# Changing a nanobody against an alpha amylase inhibitor

The target was an alpha amylase inhibitor from Amycolatopsis.

Target sequence: MTTIWRWTAALAATLGAISLTTAAPAFAAETAKVAPAEAAPSCFSVRQWEDLKITGFRSYAEVKNNCSRAYRVRVIWKLDFDGSCKSVLPGTGFTEWRQGKMPSVDEIRLC

Starting nanobody, numbered sequentially like the target: QVQLVESGGGLVQPGGSLRLSCAASGFTFGNYHMNWYRQVPGQGLEWVTSIWASGSTSYADSVKGRFTVSRDNPKSTVSLQMNSLKPEDTGVYYCMAVDPWDTESLHWGQGTQVTVSS

Predicted complex (target, then binder):
């Protein structure tokens, strides 16, 4: 009895792992095709510049939350990968960069 | 080690004024965005005002025209002048510093109590 129960518990954990693998990839692909995410409120500001480093040019974006509430946002880049989703409190911000002169910010998007 | 120390809190009558100060150390002060937040009794943490590294300022609607934030980069200090104080301004006021290059590292002071009461 105890041996069967232990194998059943291991199989249940395996079933849980199977559920995670099948749900995550398919769900992510489907949500990407459904609808565009909303732009961040107009109280977000962005400053962009370029700088020459020893490794070549970098394109920078500084994002500031001038709103009175927190938002989760990401930078959407032209000609490079989009930024990660970040929680941004009022009066806070972040800076990110991409290699080269060609990348530029398309929008700040809610996530 | 980053340190923020608030001072200037106290008891004041409605309509009165207080000036809070935040002394900063352990980082390049001029590069940081500085904030005042407050903990109001029975409520969560509330944003009050920001002064960005650029010197630009932002205020919550509830304090606009009554509060003035300023910074003195050579002295590594932020000040909050609070005029026309109301009972609803009562709370613990926190100074907060943000490194724009490491936004997951928020630095908070210990807080200073402001009490507006008759």
């Amino acid at each position: 009895m105890t041996t069967i129960w232990r194998w059943t518990a291991a199989l249940a954990a395996t079933l849980g792992a199977i559920s995670l693998t099948t749900a995550a990839p398919a769900f992510a692909a489907e949500t990407a095709k459904v609808a565009p995410a909303e732009a961040a409120p107009s109280c977000f500001s962005v400053r962009q510049w370029e700088d020459l480093k020893i490794t070549g040019f970098r394109s920078y974006a500084e994002v500031k939350n001038n709103c009175s509430r927190a938002y989760r946002v990401r930078v959407i880049w032209k000609l490079d990968f989009d930024g990660s989703c970040k929680s941004v409190l009022p009066g806070t911000g972040f800076t990110e960069w991409r290699q080269g002169k060609m990348p530029s910010v398309d929008e700040i998007r809610l996530c | 080690q980053v340190q923020l120390v608030e001072s200037g809190g106290g008891l004041v009558q409605p309509g009165g004024s207080l000036r809070l100060s935040c002394a900063a150390s352990g980082f390049t002060f001029g590069n940081y965005h500085m904030n005042w937040y407050r903990q109001v009794p029975g409520q969560g943490l509330e944003w009050v005002t920001s002064i960005w590294a650029s010197g630009s300022t932002s205020y919550a609607d509830s304090v606009k025209g009554r509060f003035t934030v300023s910074r003195d980069n050579p002295k590594s200090t932020v000040s909050l002048q609070m005029n026309s104080l109301k009972p609803e301004d009562t709370g613990v006021y926190y100074c907060m510093a943000v490194d724009p290059w490491d936004t997951e590292s928020l630095h908070w002071g210990q807080g200073t109590q402001v009490t507006v009461s008759s």

All structures and effects on binding were computed rather than measured.

## CDR2 and CDR1

Trial 1, Trp52Ser, seemed to hurt predicted binding badly. In the binder's CDR2, Trp52 had rested against target Lys64, Asn65, Asn66, Gly91 and Thr92 and hydrogen-bonded to Asn66. With serine, the binder could not be placed reliably. A broad indole ring can span neighbouring strands, and serine probably offered too little surface to do so. The starting design remained the incumbent, the best so far.

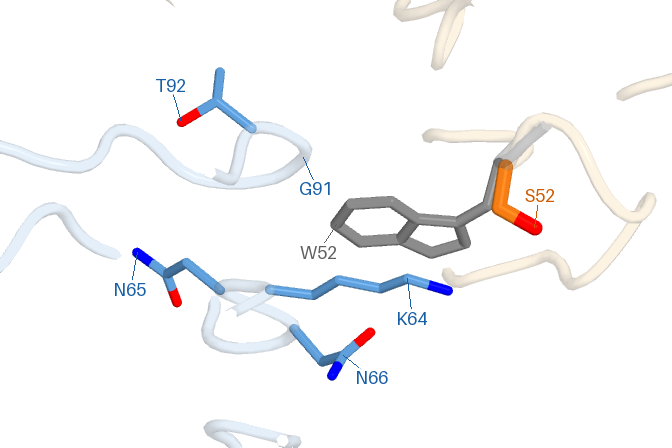
Trp52Ser is shown with the old side chain in gray, the new one in orange, and target Lys64, Asn65, Asn66, Gly91 and Thr92 in blue. Dashes in these pictures mark polar contacts in a single prediction; some don't hold up in repeat predictions, and the text doesn't count them.

Put simply, Asn35Gly in trial 2 was predicted to make the binder stick more tightly. In CDR1, Asn35 had touched target Gly91 and hydrogen-bonded to its backbone, whereas glycine made no lasting contact. Elsewhere, binder His33 gained target Gly93, and binder Trp47 gained target Asn66 and Cys67. Binder Trp52 stopped packing against target Asn65 and Asn66, and binder Thr103 left target Gly93. Removing a side chain may have let its neighbours settle more favorably, outweighing the lost hydrogen bond. This variant became the incumbent.

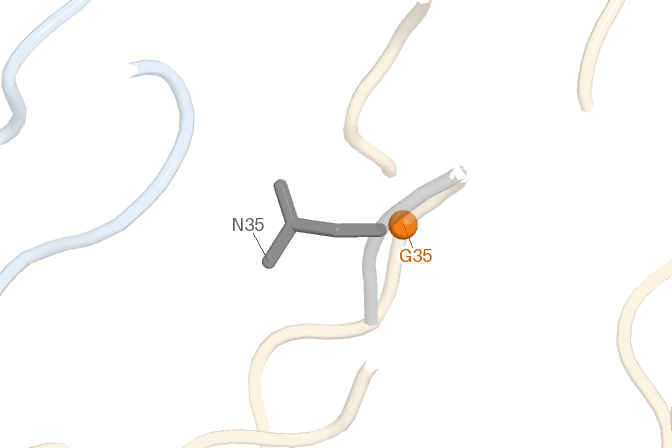
Asn35Gly is shown with no target residue near enough to be drawn.

## The CDR3 loop

For the Val98Pro/Pro100Glu variant of trial 3, the predicted strength of binding shrank. Binder Val98 had lain against target Thr92, while binder Pro100 had touched target Phe94 and shared a backbone hydrogen bond with Thr95. Neither replacement held a steady contact, the binder shifted, and its Trp101 lost target Tyr60 and Thr95. Proline restricts the backbone, so adding one and removing another may have reshaped the loop, though the effects could not be separated.

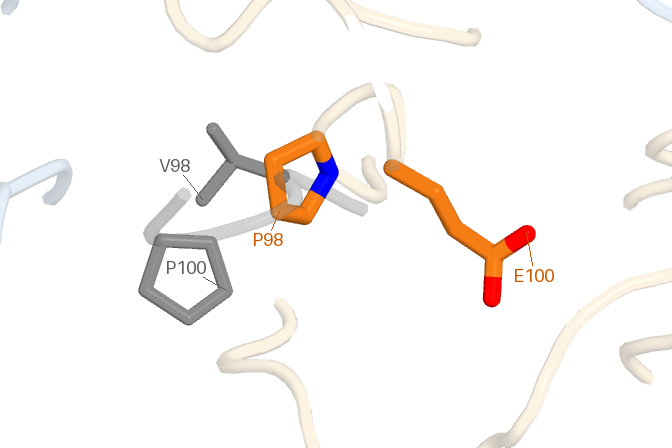
Val98Pro/Pro100Glu is shown with no target residue within drawing range.

Trp101Ala, in trial 4, appeared to do great harm to modelled binding. The binder's tryptophan had covered target Tyr60 and Thr95, but alanine only grazed Thr95, and the pose moved. A methyl group presumably could not replace a large ring lying against an aromatic neighbour.

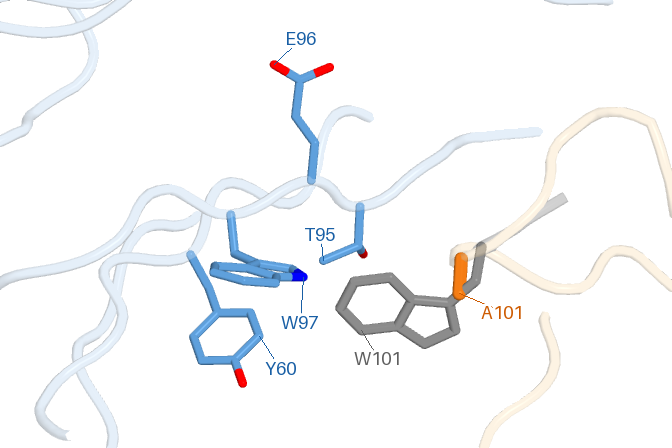
Trp101Ala is shown beside target Tyr60, Thr95, Glu96 and Trp97.

## Loop residues over the target's strands

In plain terms, trial 5's His33Arg/Leu106Phe was expected to make the binder hold on far less tightly. Binder His33 had sat against target Gly93, and binder Leu106 had just brushed target Leu89 and Thr92. The variant had no dependable pose. Either the long, charged arginine or the bulkier phenylalanine could have disturbed the fit.

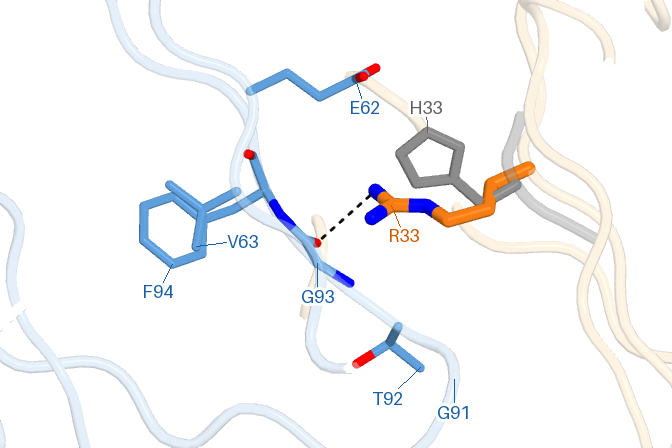
His33Arg is shown with target Glu62, Val63 and Gly91 through Phe94.

For Trp52Glu in trial 6, computed binding strength fell sharply. The incumbent's Trp52 lay across target Lys64, Gly91 and Thr92, and glutamate left the binder's placement uncertain. Although a carboxylate might in principle pair with that lysine, this result and the serine result suggested that the site needed the ring's broad surface.

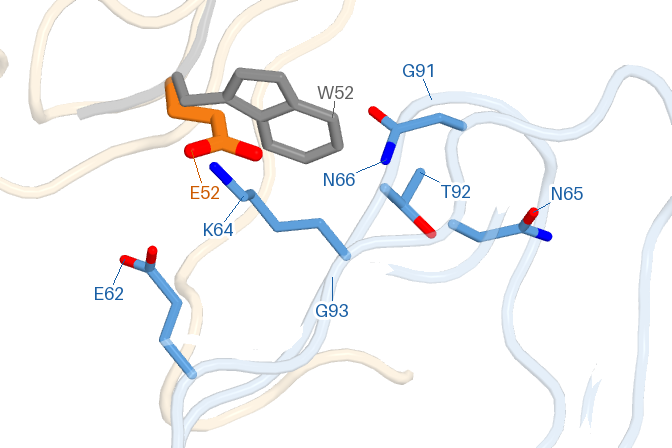
Trp52Glu is shown with target Glu62, Lys64 through Asn66, and Gly91 through Gly93.

Trial 7, Trp101Val, seemed very damaging to predicted binding. Valine kept neither of the tryptophan's contacts with target Tyr60 and Thr95. As the binder moved, its Leu106 reached target Thr92, but its His33 left target Gly93, and its Pro100 lost both target Phe94 and the backbone bond to Thr95. Being hydrophobic was apparently not enough without tryptophan's reach.

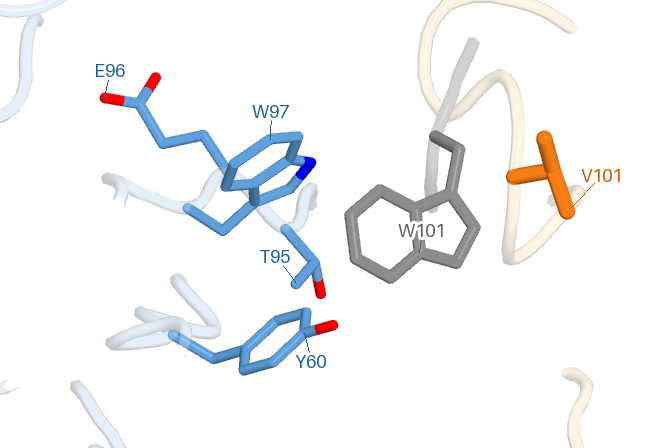
Trp101Val is shown beside target Tyr60, Thr95, Glu96 and Trp97.

Simply put, Pro100Asn/Trp101Val in trial 8 made the modelled binder stick much less tightly. Binder Asn100 hydrogen-bonded to target Thr95, in place of proline's backbone bond there and its contact with target Phe94. Binder Val101 again found no stable partner, the pose shifted, and binder His33 lost target Gly93. Valine alone had already been very costly, and asparagine did not rescue it.

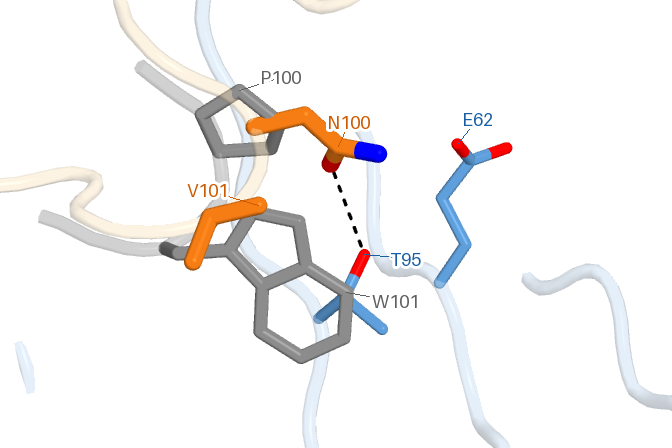
Pro100Asn/Trp101Val is shown with target Glu62 and Thr95.

## Around target Gly91 and Thr95

For the Ser50Gln variant of trial 9, predicted binding strength dropped steeply. In the binder's CDR2, Ser50 had nestled against target Gly91 and hydrogen-bonded to its backbone. Glutamine gave no trustworthy pose. It can also form hydrogen bonds, so its greater length was the likelier problem.

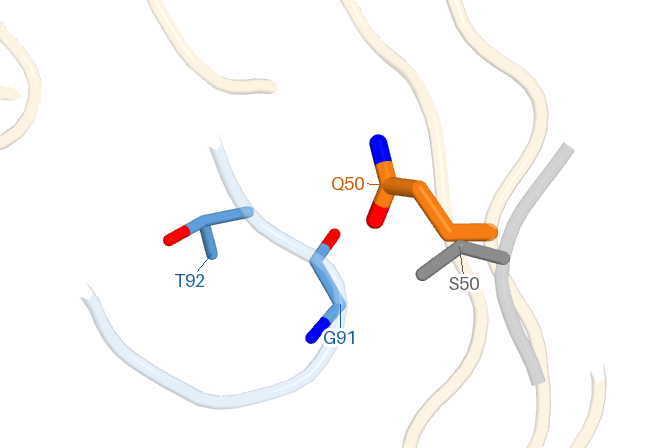
Ser50Gln is shown beside target Gly91 and Thr92.

Trp101Thr, in trial 10, appeared to weaken computed binding greatly. Where tryptophan had leaned on target Tyr60 and Thr95, threonine only skimmed Thr95, and the binder moved. Like alanine and valine, this small polar residue probably left too much of the patch uncovered.

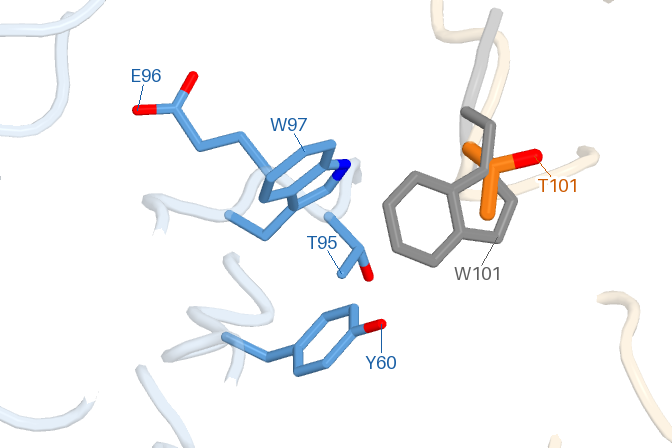
Trp101Thr is shown beside target Tyr60, Thr95, Glu96 and Trp97.

In short, Ser50Arg in trial 11 was predicted to make the binder's grip far looser. Serine's close approach to target Gly91 gave way to an unreliable pose. Glycine lets a partner come right up to the backbone, which probably left little room for a long, charged side chain.

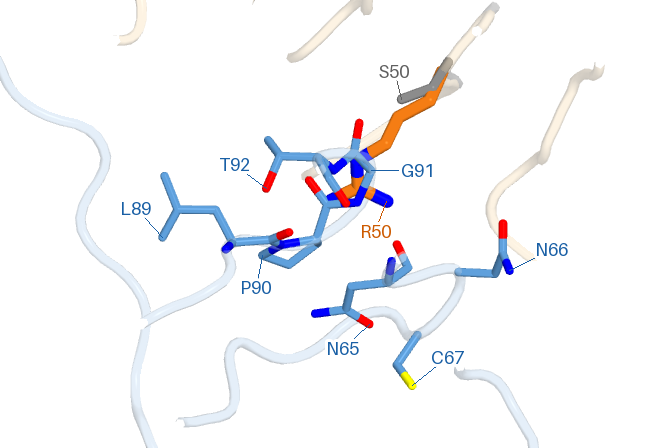
Ser50Arg is shown with target Asn65 through Cys67 and Leu89 through Thr92.

For Ser50Ile in trial 12, modelled binding strength shrank greatly. Isoleucine had no hydroxyl to offer the backbone of target Gly91, and no convincing pose emerged. Polar, charged and hydrophobic replacements had all fared poorly, pointing to their shared extra bulk, perhaps along with the loss of serine's hydrogen bond.

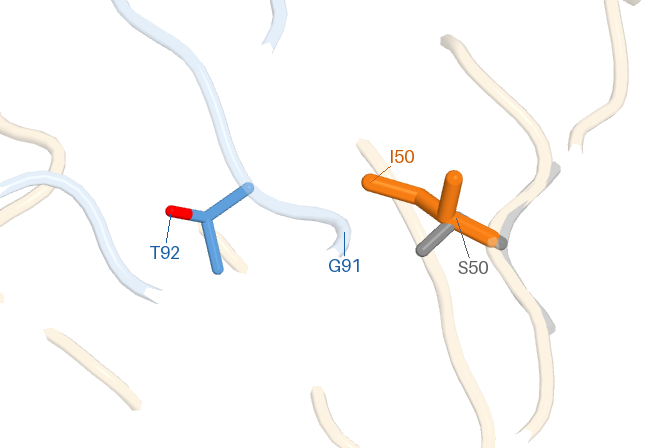
Ser50Ile is shown beside target Gly91 and Thr92.

## Along the strand through target Gly93

Trial 13, His33Lys, seemed to hurt predicted binding severely. The binder's histidine had rested on target Gly93, and with lysine the complex could not be modelled confidently. Despite the nearby acidic Glu62 of the target, a compact ring may have suited this exposed backbone better than a flexible positive chain. That reading also fitted the earlier variant containing arginine.

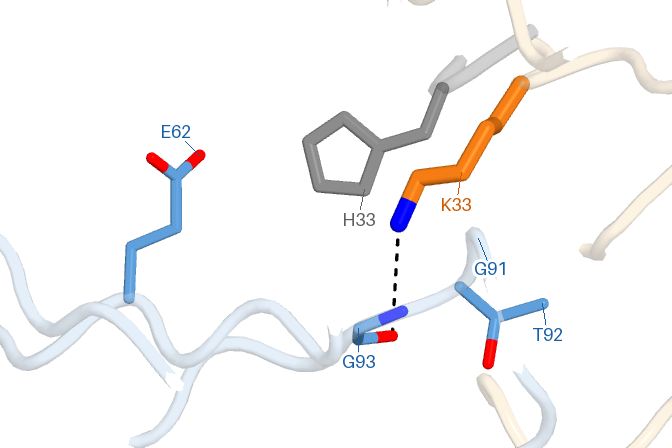
His33Lys is shown with target Glu62, Gly91, Thr92 and Gly93.

Put plainly, Pro100Trp in trial 14 was expected to make the binder stick far less tightly. Tryptophan kept the backbone bond to target Thr95 and pressed against target Trp49 and Thr95 instead of Phe94, but the pose shifted. As in the other variants at this position, losing proline's rigidity may have mattered more than anything the replacement offered.

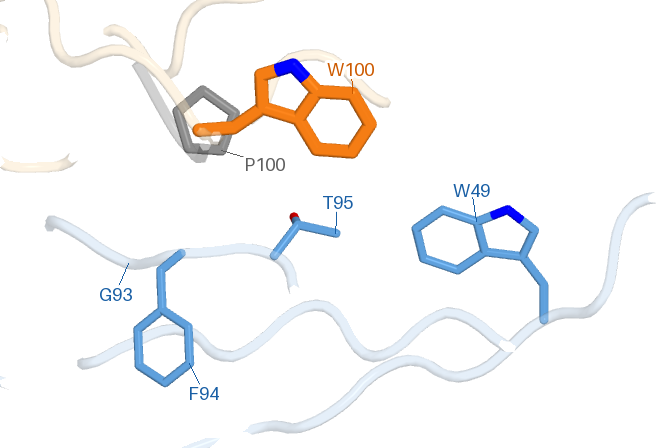
Pro100Trp is shown with target Trp49, Gly93, Phe94 and Thr95.

For the Met96Leu/Thr103Ile variant of trial 15, the predicted strength of binding grew. Binder Met96 had lain against target Thr92, which leucine scarcely reached. Binder Thr103 had touched target Phe94, whereas isoleucine met target Lys86 and Gly93. Binder Pro100 also lost its contact with target Phe94. Isoleucine may have suited the hydrocarbon stretch of the lysine side chain, but neither change was tested alone. Both joined Asn35Gly in the new incumbent.

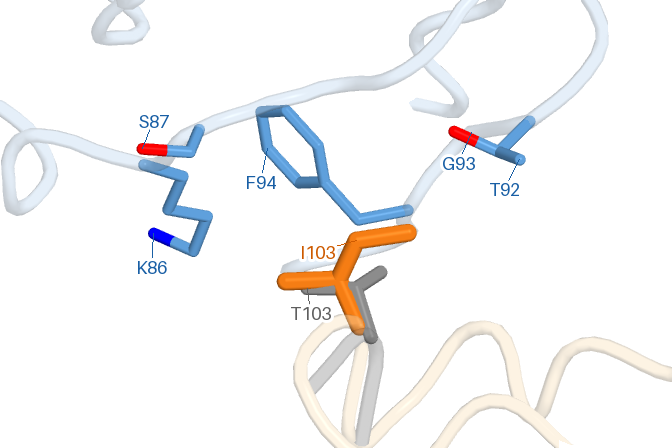
Thr103Ile is shown with target Lys86, Ser87 and Thr92 through Phe94.

Trial 16, Ser50Asn/Val98Ile, appeared to cost a great deal of predicted binding. Binder Asn50 still touched target Gly91 but lacked serine's hydrogen bond, while binder Ile98 kept valine's contact with target Thr92. Binder Ile103 gained target Phe94, but binder His33 lost target Gly93, and target Asn66 lost both its packing with binder Trp47 and its hydrogen bond with binder Ser58. Earlier trials made position 50 the likelier cause, although Val98Ile could have contributed.

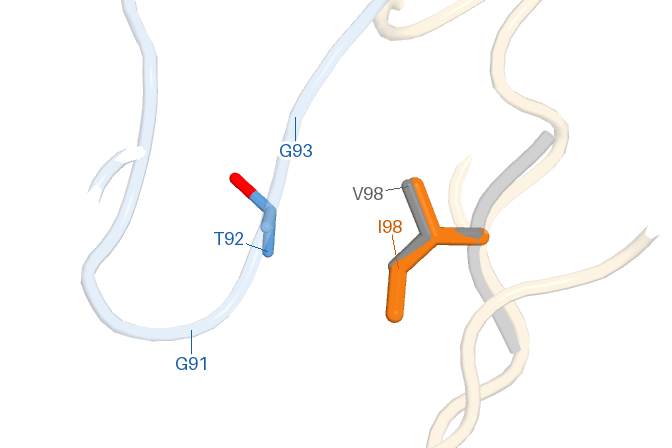
Val98Ile is shown beside target Gly91, Thr92 and Gly93.

## The whole interface

The best design was Asn35Gly/Met96Leu/Thr103Ile. It had a confidently modelled interface and was predicted to bind far better than the starting nanobody.

Final sequence: QVQLVESGGGLVQPGGSLRLSCAASGFTFGNYHMGWYRQVPGQGLEWVTSIWASGSTSYADSVKGRFTVSRDNPKSTVSLQMNSLKPEDTGVYYCLAVDPWDIESLHWGQGTQVTVSS

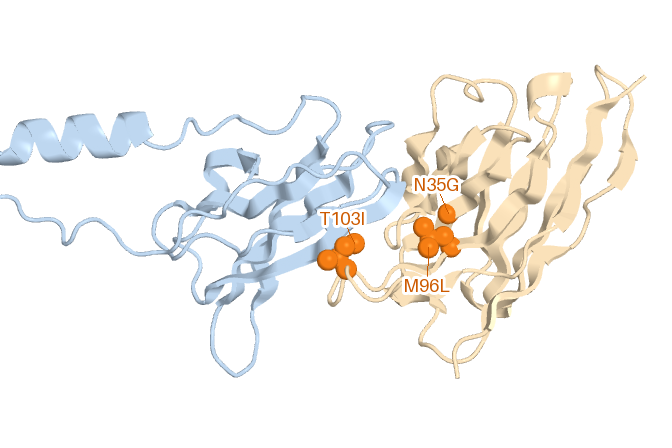
The final complex is shown with the target in pale blue, the binder in pale orange, and side chains that differ from the start as orange spheres.

The predictions favored a close fit along the target strand from Gly91 to Trp97, supported by large aromatic side chains. Binder Trp52 covered target Lys64, Gly91 and Thr92, and binder Trp101 covered target Tyr60 and Thr95 through Trp97. Between them, the favored binder residues were compact: Ser50 hydrogen-bonding to target Gly91, His33 against target Gly93, Val98 against target Thr92, and Pro100 bonding backbone to backbone with target Thr95. Binder Tyr37, Trp47 and Ser58 engaged the target loops around Pro90 and Asn66, though they were never varied.

The predictions also favored glycine at binder position 35 and, as a pair, leucine at 96 with isoleucine at 103. They disfavored shrinking Trp52 or Trp101, enlarging Ser50, putting a long positive side chain at 33, and replacing Pro100, even when the replacement made new contacts.